The target is urease subunit gamma from Sinorhizobium fredii: MNLTPREKDKLLISMAAMVARRRLERGVKLNHPEAIALITDFVVEGARDGRSVAELMEAGAHVLTRDQVMEGIAEMIHDIQIEATFPDGTKLVTVHEPIR

The starting antibody Fv, numbered sequentially along each chain, is: VH: EVQLLESGGGLVQPGGSLRLSCAASGFIFSSHVMSWVRQAPGKGLEWVSSIYYDGSKTYYADSVKGRFTISRDNSKNTLYLQMNSLRAEDTAVYYCARELSSSGPNADYTIVWGQGTTVTVSS VL: QAVLTQPASLSASPGASASLTCTLRSGLSVKYYPIYWYQQKPGSPPQYLLRYLADYLKQQGSGVPSRFSGSKDASANAGILLISGLQSEDEADYYCMIERKRKDVFGGGTKLTVL

Computed backbone of the complex, before any changes:
């Protein structure tokens, strides 16, 4: 089975999100790439579930709170743009102010 | 110790105005979103308004939009609610609430409510 | 249609468990909203109990006993507050809440009676 580069990237994001989850379970605050990966994975899985772009833009801002990330990370992340595969095609999901 | 103390409630006639205050202590006030939540006698909780930590964004329930104004003075650690054109249905206990804290030096990331101040709108 | 629906009342015996539900209206999925839970005793302000999005994305309020826990029932589209080992002081009103479109939305509340 051959994976495209895009398919490999999606697998890497999912694996990074699993690592970020384990860190949160241990009480470790997330760094910048860990926060991005966890939110991205949440949105990508929602797209596979067939949720609308509008719902995922809203939901992505509820995944992490400031207390779950290292100091300064929330202010560094203004937007996250996620190219996600929906049942009816690939669409762009933008999560605005994802950590509040 | 995190504390929120509301004041400024009282009896007012319909069409009148009141200004509520909430004095905050024990945390970095300027790092937190703050809210007003009210409870009419014998009724449930109703969110009224929220204000961003720097005052840049404000949000209102439809029931109060255009009549109430939330504000904050970060130099005085005080949250305000200006209530104009008061109606009988605005009669409630008004609570000041701190939303979940930021990731700053504060290790206590929890939601805190004040004791409440009573507003009675009656002719 | 109300955004959040809670049963008006619930009764349970001391020492038993109570399962309080908070149902989201159709068109919203409980999977994507942290559910906030508050306790209010007569004559007192509400107190924050916990927030639950997922087992790895949850928070217990300060000083809230571990016998209070959150979960979700996806098939019912509902958040769940589980109170185990019920004590008489758990008799209170319980509210759920979500943040949606930068606004907080409360459920109508459930009065828990411990008989």
């Amino acid at each position: 089975m051959n994976l495209t580069p895009r398919e490999k990237d999606k697998l890497l994001i999912s694996m990074a999100a699993m690592v970020a989850r384990r860190r949160l379970e241990r009480g470790v605050k997330l760094n910048h790439p860990e926060a991005i990966a966890l939110i991205t994975d949440f949105v990508v899985e929602g797209a596979r579930d067939g949720r609308s772009v509008a719902e995922l833009m809203e939901a992505g801002a509820h995944v992490l709170t400031r207390d779950q990330v290292m100091e300064g990370i929330a202010e560094m992340i203004h937007d996250i743009q996620i190219e996600a595969t929906f049942p009816d095609g690939t669409k762009l999901v933008t999560v605005h102010e994802p950590i509040r | 110790e995190v504390q929120l103390l509301e004041s400024g409630g009282g009896l007012v006639q319909p069409g009148g105005s009141l200004r509520l205050s909430c004095a905050a202590s024990g945390f970095i006030f300027s790092s937190h979103v703050m809210s007003w939540v009210r409870q009419a006698p014998g009724k449930g909780l109703e969110w009224v308004s929220s204000i961003y930590y720097d005052g840049s964004k404000t949000y209102y329930a439809d029931s109060v939009k255009g009549r109430f104004t939330i504000s904050r003075d970060n130099s005085k650690n005080t949250l305000y609610l200006q209530m104009n054109s008061l109606r009988a249905e605005d009669t409630a206990v008004y609570y000041c609430a701190r939303e979940l804290s930021s990731s700053g030096p504060n290790a206590d990331y929890t939601i805190v409510w004040g004791q409440g101040t009573t507003v009675t709108v009656s002719s | 249609q109300a955004v959040l629906t809670q049963p008006a009342s619930l009764s349970a015996s001391p020492g038993a468990s109570a399962s309080l539900t908070c149902t989201l209206r159709s068109g919203l999925s409980v999977k994507y909203y942290p559910i906030y839970w508050y306790q209010q005793k007569p004559g007192s302000p509400p107190q924050y109990l916990l927030r639950y999005l997922a087992d790895y994305l949850k928070q217990q309020g300060s000083g809230v006993p571990s016998r209070f826990s959150g979960s979700k029932d996806a098939s019912a589209n509902a958040g769940i507050l589980l109170i185990s080992g019920l004590q008489s002081e758990d008799e209170a009103d319980y509210y759920c809440m979500i943040e949606r479109k930068r606004k907080d939305v409360f459920g109508g509340g459930t009065k828990l009676t411990v008989l």

Nothing here is measured in the lab: the structures are predicted, and each effect is judged from the computed interface.

The first mutant combines light-chain Y33Q, P34N and K101N, and predicted binding stays just as poor. Neither it nor the starting antibody settles into a reliable position on the target, so there are no contacts to compare. The start remains the parent sequence.

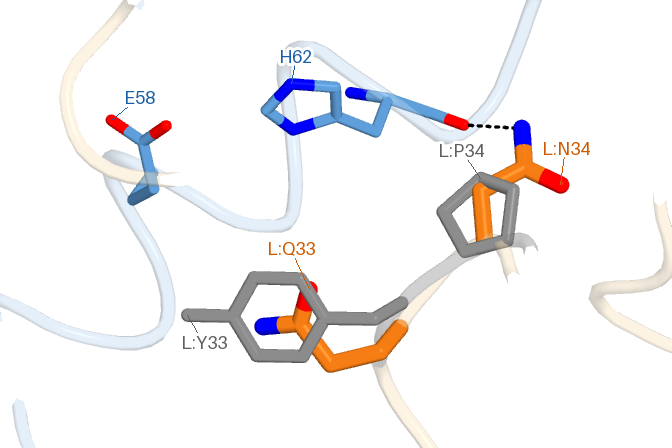
Light-chain P34N and Y33Q are shown with target E58 and H62, with old side chains gray, new ones orange and target residues blue. Each close-up shows one of several predicted models, with close polar atoms joined by dashes; the discussion ignores those that don't recur across predictions.

Heavy-chain S101K, S102G and S103Y replace three serines in CDR-H3, and predicted affinity rises. The antibody now takes a defined pose: K101 lies against target R100, the G102 backbone hydrogen-bonds to target R66, and Y103 rests on target E75. Larger side chains flanking a flexible glycine probably give the loop more surface to dock with, though no single change can be credited. This becomes the parent sequence.

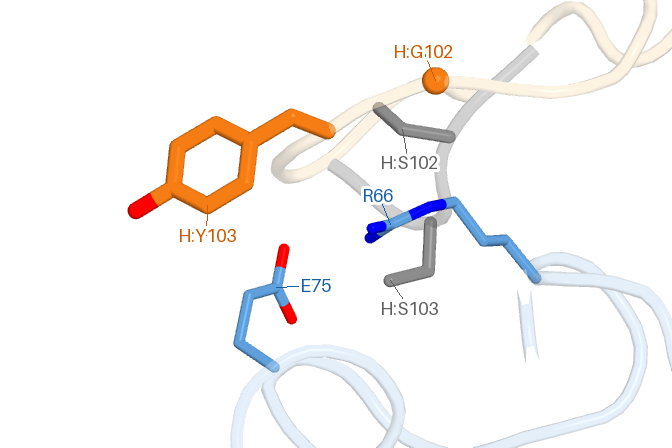
Heavy-chain S103Y and S102G appear with target R66 and E75, the old binder overlaid on the new pose.

Next door, heavy-chain L100I is computed to be unfavorable and is dropped. The leucine has no lasting contact with the target, yet with isoleucine the pose becomes uncertain. Contacts do not explain this; perhaps branching nearer the backbone disturbs the shape of CDR-H3.

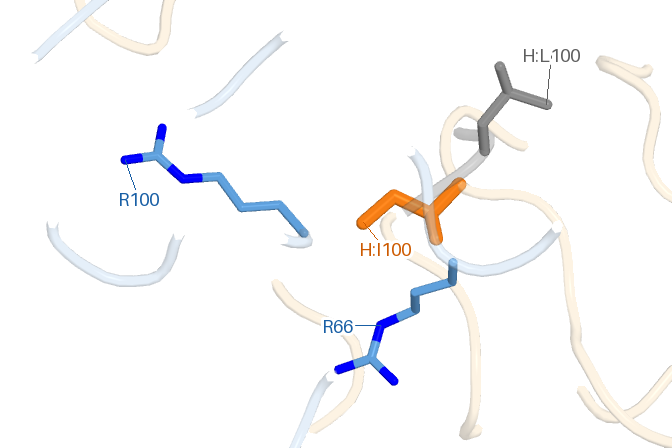
Heavy-chain L100I is shown with target R66 and R100.

For heavy-chain Y109S with light-chain K101G and R102G, the predicted effect is negative. In the parent sequence, which stands, Y109 of CDR-H3 lies against target D67. In CDR-L3, the K101 backbone hydrogen-bonds to target E58, and R102 forms a salt bridge with target E97 while pressing against the like-charged target R100. Removing all three large side chains leaves no dependable pose, and the blame cannot be divided.

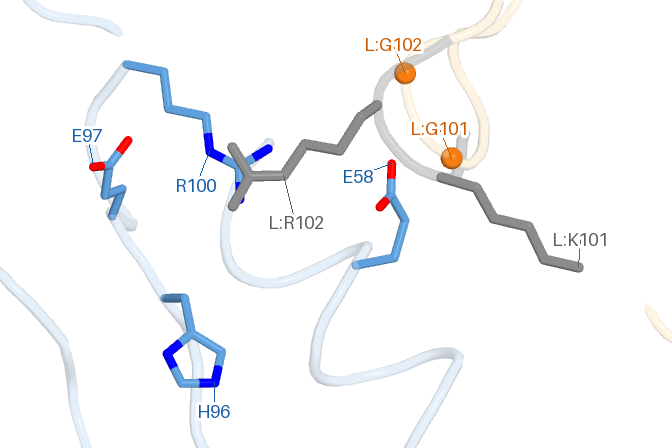
Light-chain R102G and K101G are drawn with target E58, H96, E97 and R100.

Light-chain K101N and R102Q leave predicted affinity about level. The hydrogen bond to target E58 survives, as one made by the backbone can. Glutamine gives up the salt bridge to target E97 but also removes a positive charge beside target R100, so the effects may cancel. Elsewhere, the heavy chain loses contacts with target E97 and gains some with R66. Neither change is kept.

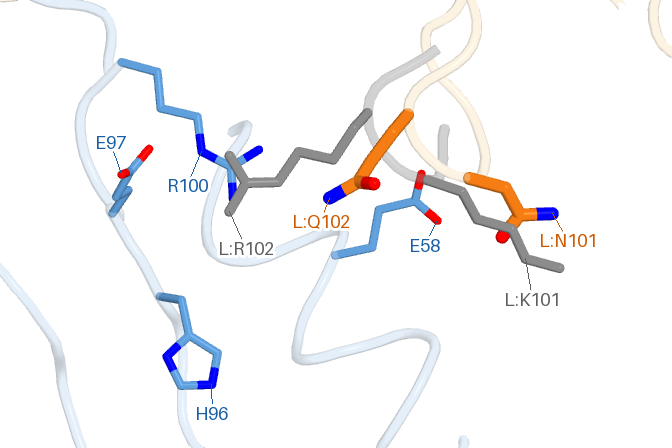
Light-chain R102Q and K101N appear with target E58, H96, E97 and R100.

In CDR-L2, light-chain D55S is predicted to strengthen binding and joins the parent sequence. The aspartate has no consistent partner, and the serine only grazes target E25, so the benefit may come from removing a negative charge near that glutamate. Among other shifts, light-chain L57 and R51 settle against target V63 and T65 respectively.

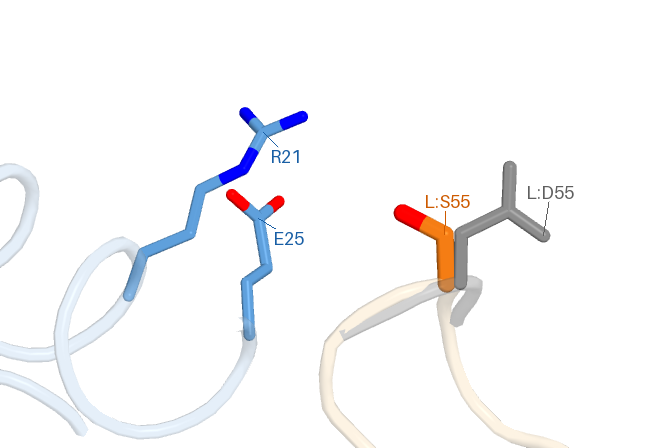
Light-chain D55S is shown with target R21 and E25.

Pairing heavy-chain I28T with Y109S is computed to be roughly neutral, and the parent sequence stays. Position 28, in CDR-H1, makes no regular contact as either residue. Y109 lies against target R66 and D67 and hydrogen-bonds to R66, whereas serine offers only a hydrogen bond to D67. Heavy-chain Y53 picks up target R66 in this mutant, which might offset the missing ring.

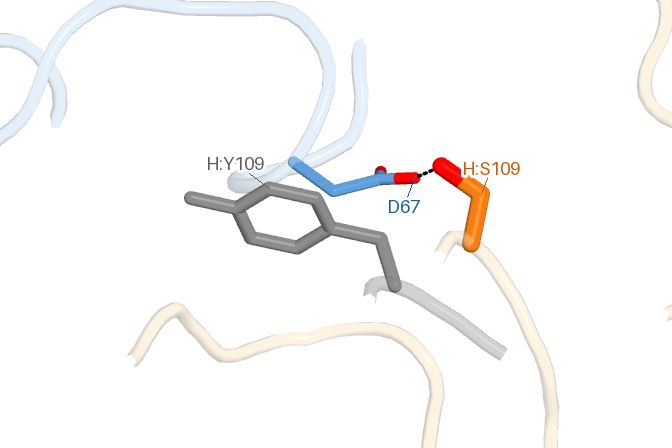
Heavy-chain Y109S appears with target D67, the old binder overlaid on the new pose.

With heavy-chain Y53R and light-chain Y33K, predicted affinity falls sharply, and both are discarded. Y53 in CDR-H2 has no stable contact in the parent sequence, and Y33 in CDR-L1 merely brushes target E55, yet the mutant loses its defined pose. The rings may support their loops, or the added positive charges may be poorly tolerated; the contacts cannot say.

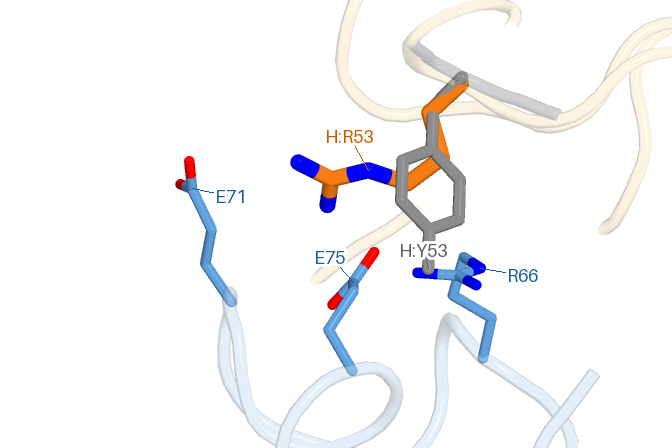
Heavy-chain Y53R is drawn with target R66, E71 and E75, the old binder overlaid on the new pose.

Heavy-chain A107V with light-chain R102N has a positive predicted effect, and both carry forward. Neither alanine nor valine at this CDR-H3 position engages the target consistently. Light-chain R102 by now has no salt bridge, only an awkward closeness to target R100, while asparagine lightly touches target E58 and R100. Relief of repulsion is plausible, although the valine's share is unknown.

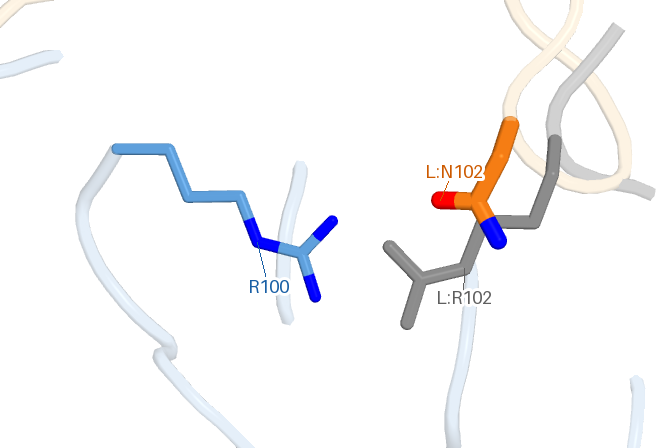
Light-chain R102N is shown with target R100.

On its own, heavy-chain Y109S is predicted to weaken binding, so the tyrosine stays. Serine still meets target D67 but no longer covers R66, where a flat ring suits the broad arginine side chain. Across the interface, light-chain Y56 also loses its hydrogen bond to target R21.

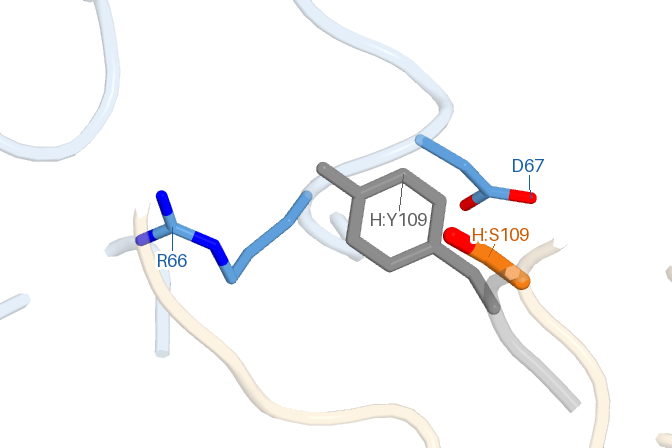
Heavy-chain Y109S appears with target R66 and D67.

The CDR-H1 change heavy-chain V33D is computed to be favorable and enters the parent sequence. Valine has no steady partner, but aspartate forms a salt bridge with target R100, and that charge pairing is the likely source of the gain. Heavy-chain Y52 also closes onto this arginine, and heavy-chain K101 and light-chain E99 gain hydrogen bonds to target H62, although heavy-chain G102 loses its bond to target R66.

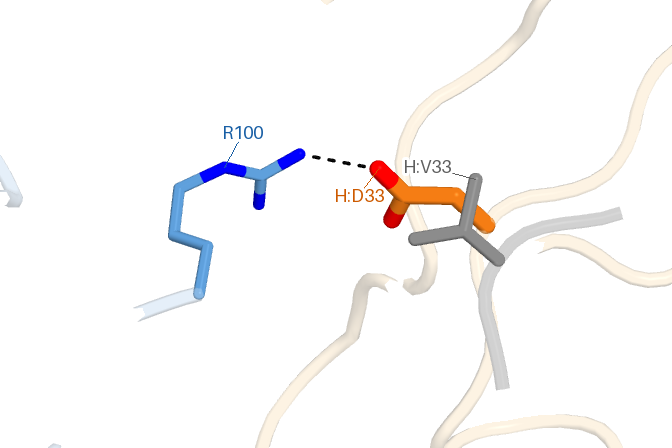
Heavy-chain V33D is drawn with target R100.

Light-chain Y32Q, in CDR-L1, has a strongly negative predicted effect and is set aside. The tyrosine nestles among target F42, G46, D49 and R51 and hydrogen-bonds to D49. A glycine leaves a hollow on a helix surface that a ring can fill. Glutamine can hydrogen-bond but presumably cannot fill that space, and no reliable pose remains.

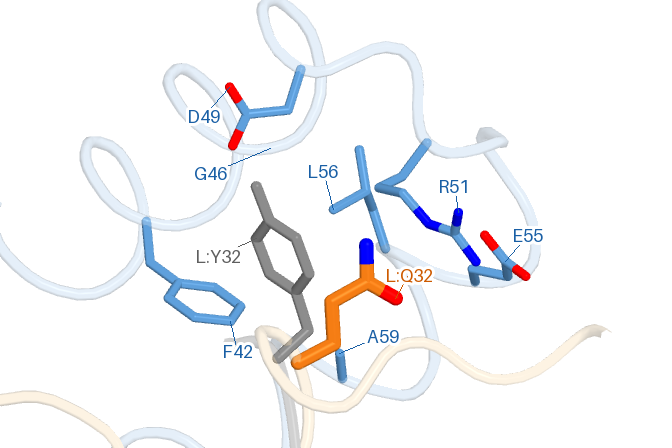
Light-chain Y32Q is shown with target residues including F42, G46, D49 and R51.

At the same position, light-chain Y32R makes predicted affinity fall steeply. Arginine could in principle pair with target D49, but it would also bring a positive charge near target R51, and the pose is again uncertain. Both replacements point to a need for the aromatic ring, which the parent sequence retains.

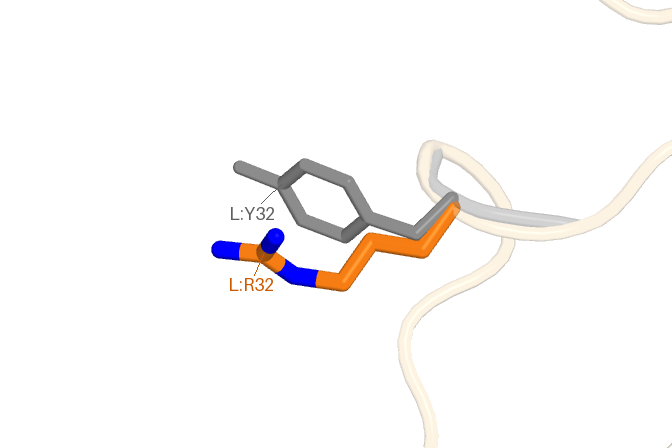
Light-chain Y32R appears with the old binder overlaid on the new pose and no target residue near enough to draw.

Light-chain S29T, also in CDR-L1, is computed to be unfavorable and is not kept. Both residues only skim target R51, so the local contact explains little. The extra methyl may shift the light chain, since its L53 loses contact with target F42 and its E99 loses the hydrogen bond to target H62.

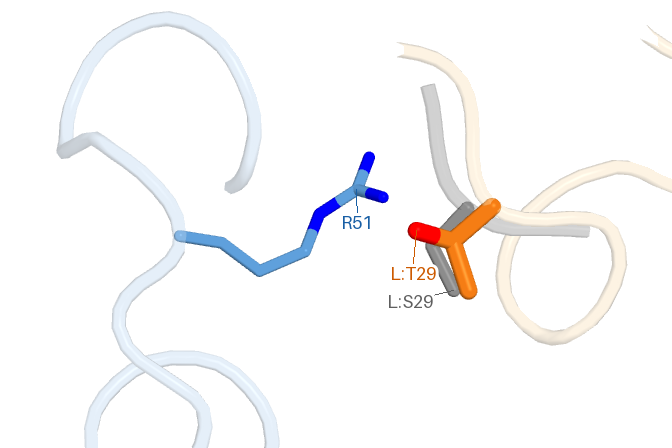
Light-chain S29T is drawn with target R51.

Combining heavy-chain Y109S with light-chain R100H is predicted to weaken binding, leaving the parent sequence in place. Arginine and histidine at this CDR-L3 position both make only glancing contact with target E58. The serine touches and hydrogen-bonds to target D67 but gives up R66. That loss could account for the result, though the histidine is not tested separately.

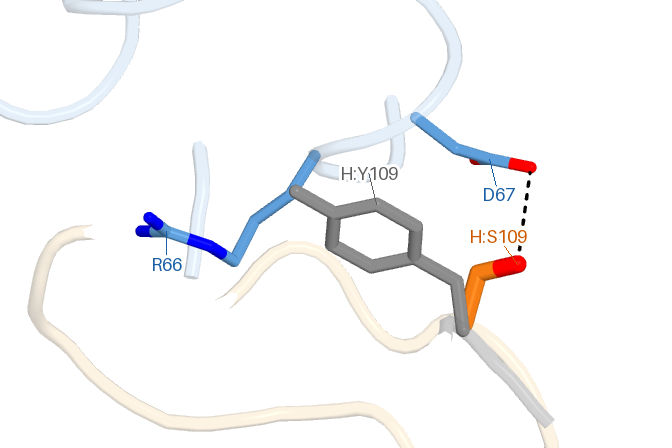
Heavy-chain Y109S is shown with target R66 and D67.

When heavy-chain Y109S is made alone in this parent sequence, predicted affinity falls, and the tyrosine is kept. Serine again holds only target D67, and the hydrogen bonds from heavy-chain K101 and light-chain E99 to target H62 disappear. Heavy-chain G102 and V107 gain contacts with target R66, but apparently cannot stand in for the ring.

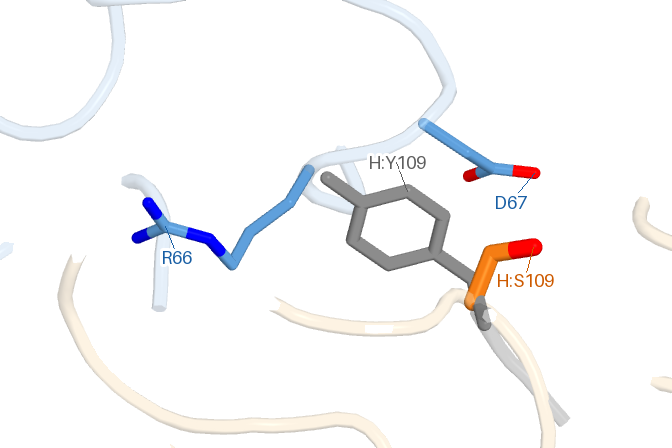
Heavy-chain Y109S is drawn with target R66 and D67.

For light-chain K101G, the predicted effect is positive, and the change is adopted. Lysine and glycine make the same backbone hydrogen bond to target E58, as asparagine did, so the side chain seems dispensable. Glycine may let the light chain seat more closely: in CDR-L1, the G27 backbone gains a hydrogen bond to target R51, and Y33 gains one to target E55.

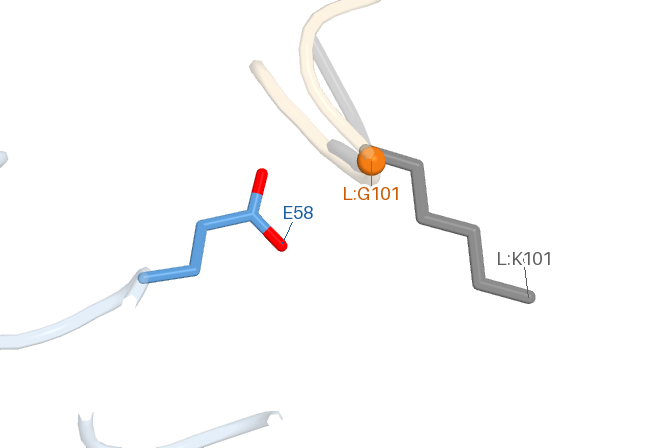
Light-chain K101G appears with target E58.

The best design overall carries heavy-chain V33D, S101K, S102G, S103Y and A107V with light-chain D55S, K101G and R102N. It has a confidently modelled interface and is predicted to bind far better than the start: VH: EVQLLESGGGLVQPGGSLRLSCAASGFIFSSHDMSWVRQAPGKGLEWVSSIYYDGSKTYYADSVKGRFTISRDNSKNTLYLQMNSLRAEDTAVYYCARELKGYGPNVDYTIVWGQGTTVTVSS VL: QAVLTQPASLSASPGASASLTCTLRSGLSVKYYPIYWYQQKPGSPPQYLLRYLASYLKQQGSGVPSRFSGSKDASANAGILLISGLQSEDEADYYCMIERGNKDVFGGGTKLTVL

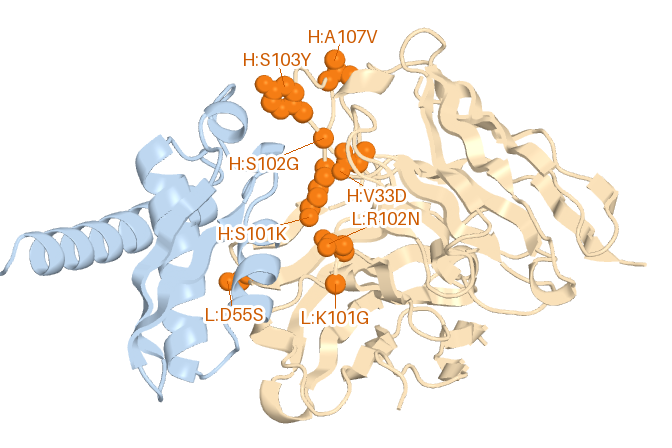
The whole final complex shows the target in pale blue and the binder in pale orange, with side chains that differ from the start as orange spheres.

Against this target, the predictions favor two aromatic anchors. The clearest is light-chain Y32, in the patch formed by target F42, G46, D49 and R51. The other is heavy-chain Y109, across target R66 and D67, where serine is unfavorable whenever tested alone. They also favor an acid at heavy-chain 33 to pair with target R100, and lysine, glycine and tyrosine as a set at heavy-chain 101 to 103, reaching target H62, R100 and E75. Light-chain L53 and Y56, though never varied, extend the modelled interface over target F42 and V63 and over R21, L24 and E25 respectively.

Elsewhere the preference is for small, uncharged light-chain residues: serine at 55 near target E25, and glycine and asparagine at 101 and 102, whose backbones hold target E58. The predictions argue against leaving like charges beside target E25 or R100, against exchanging heavy-chain Y53 and light-chain Y33 together for basic residues, and against even conservative beta-branched replacements at heavy-chain L100 and light-chain S29.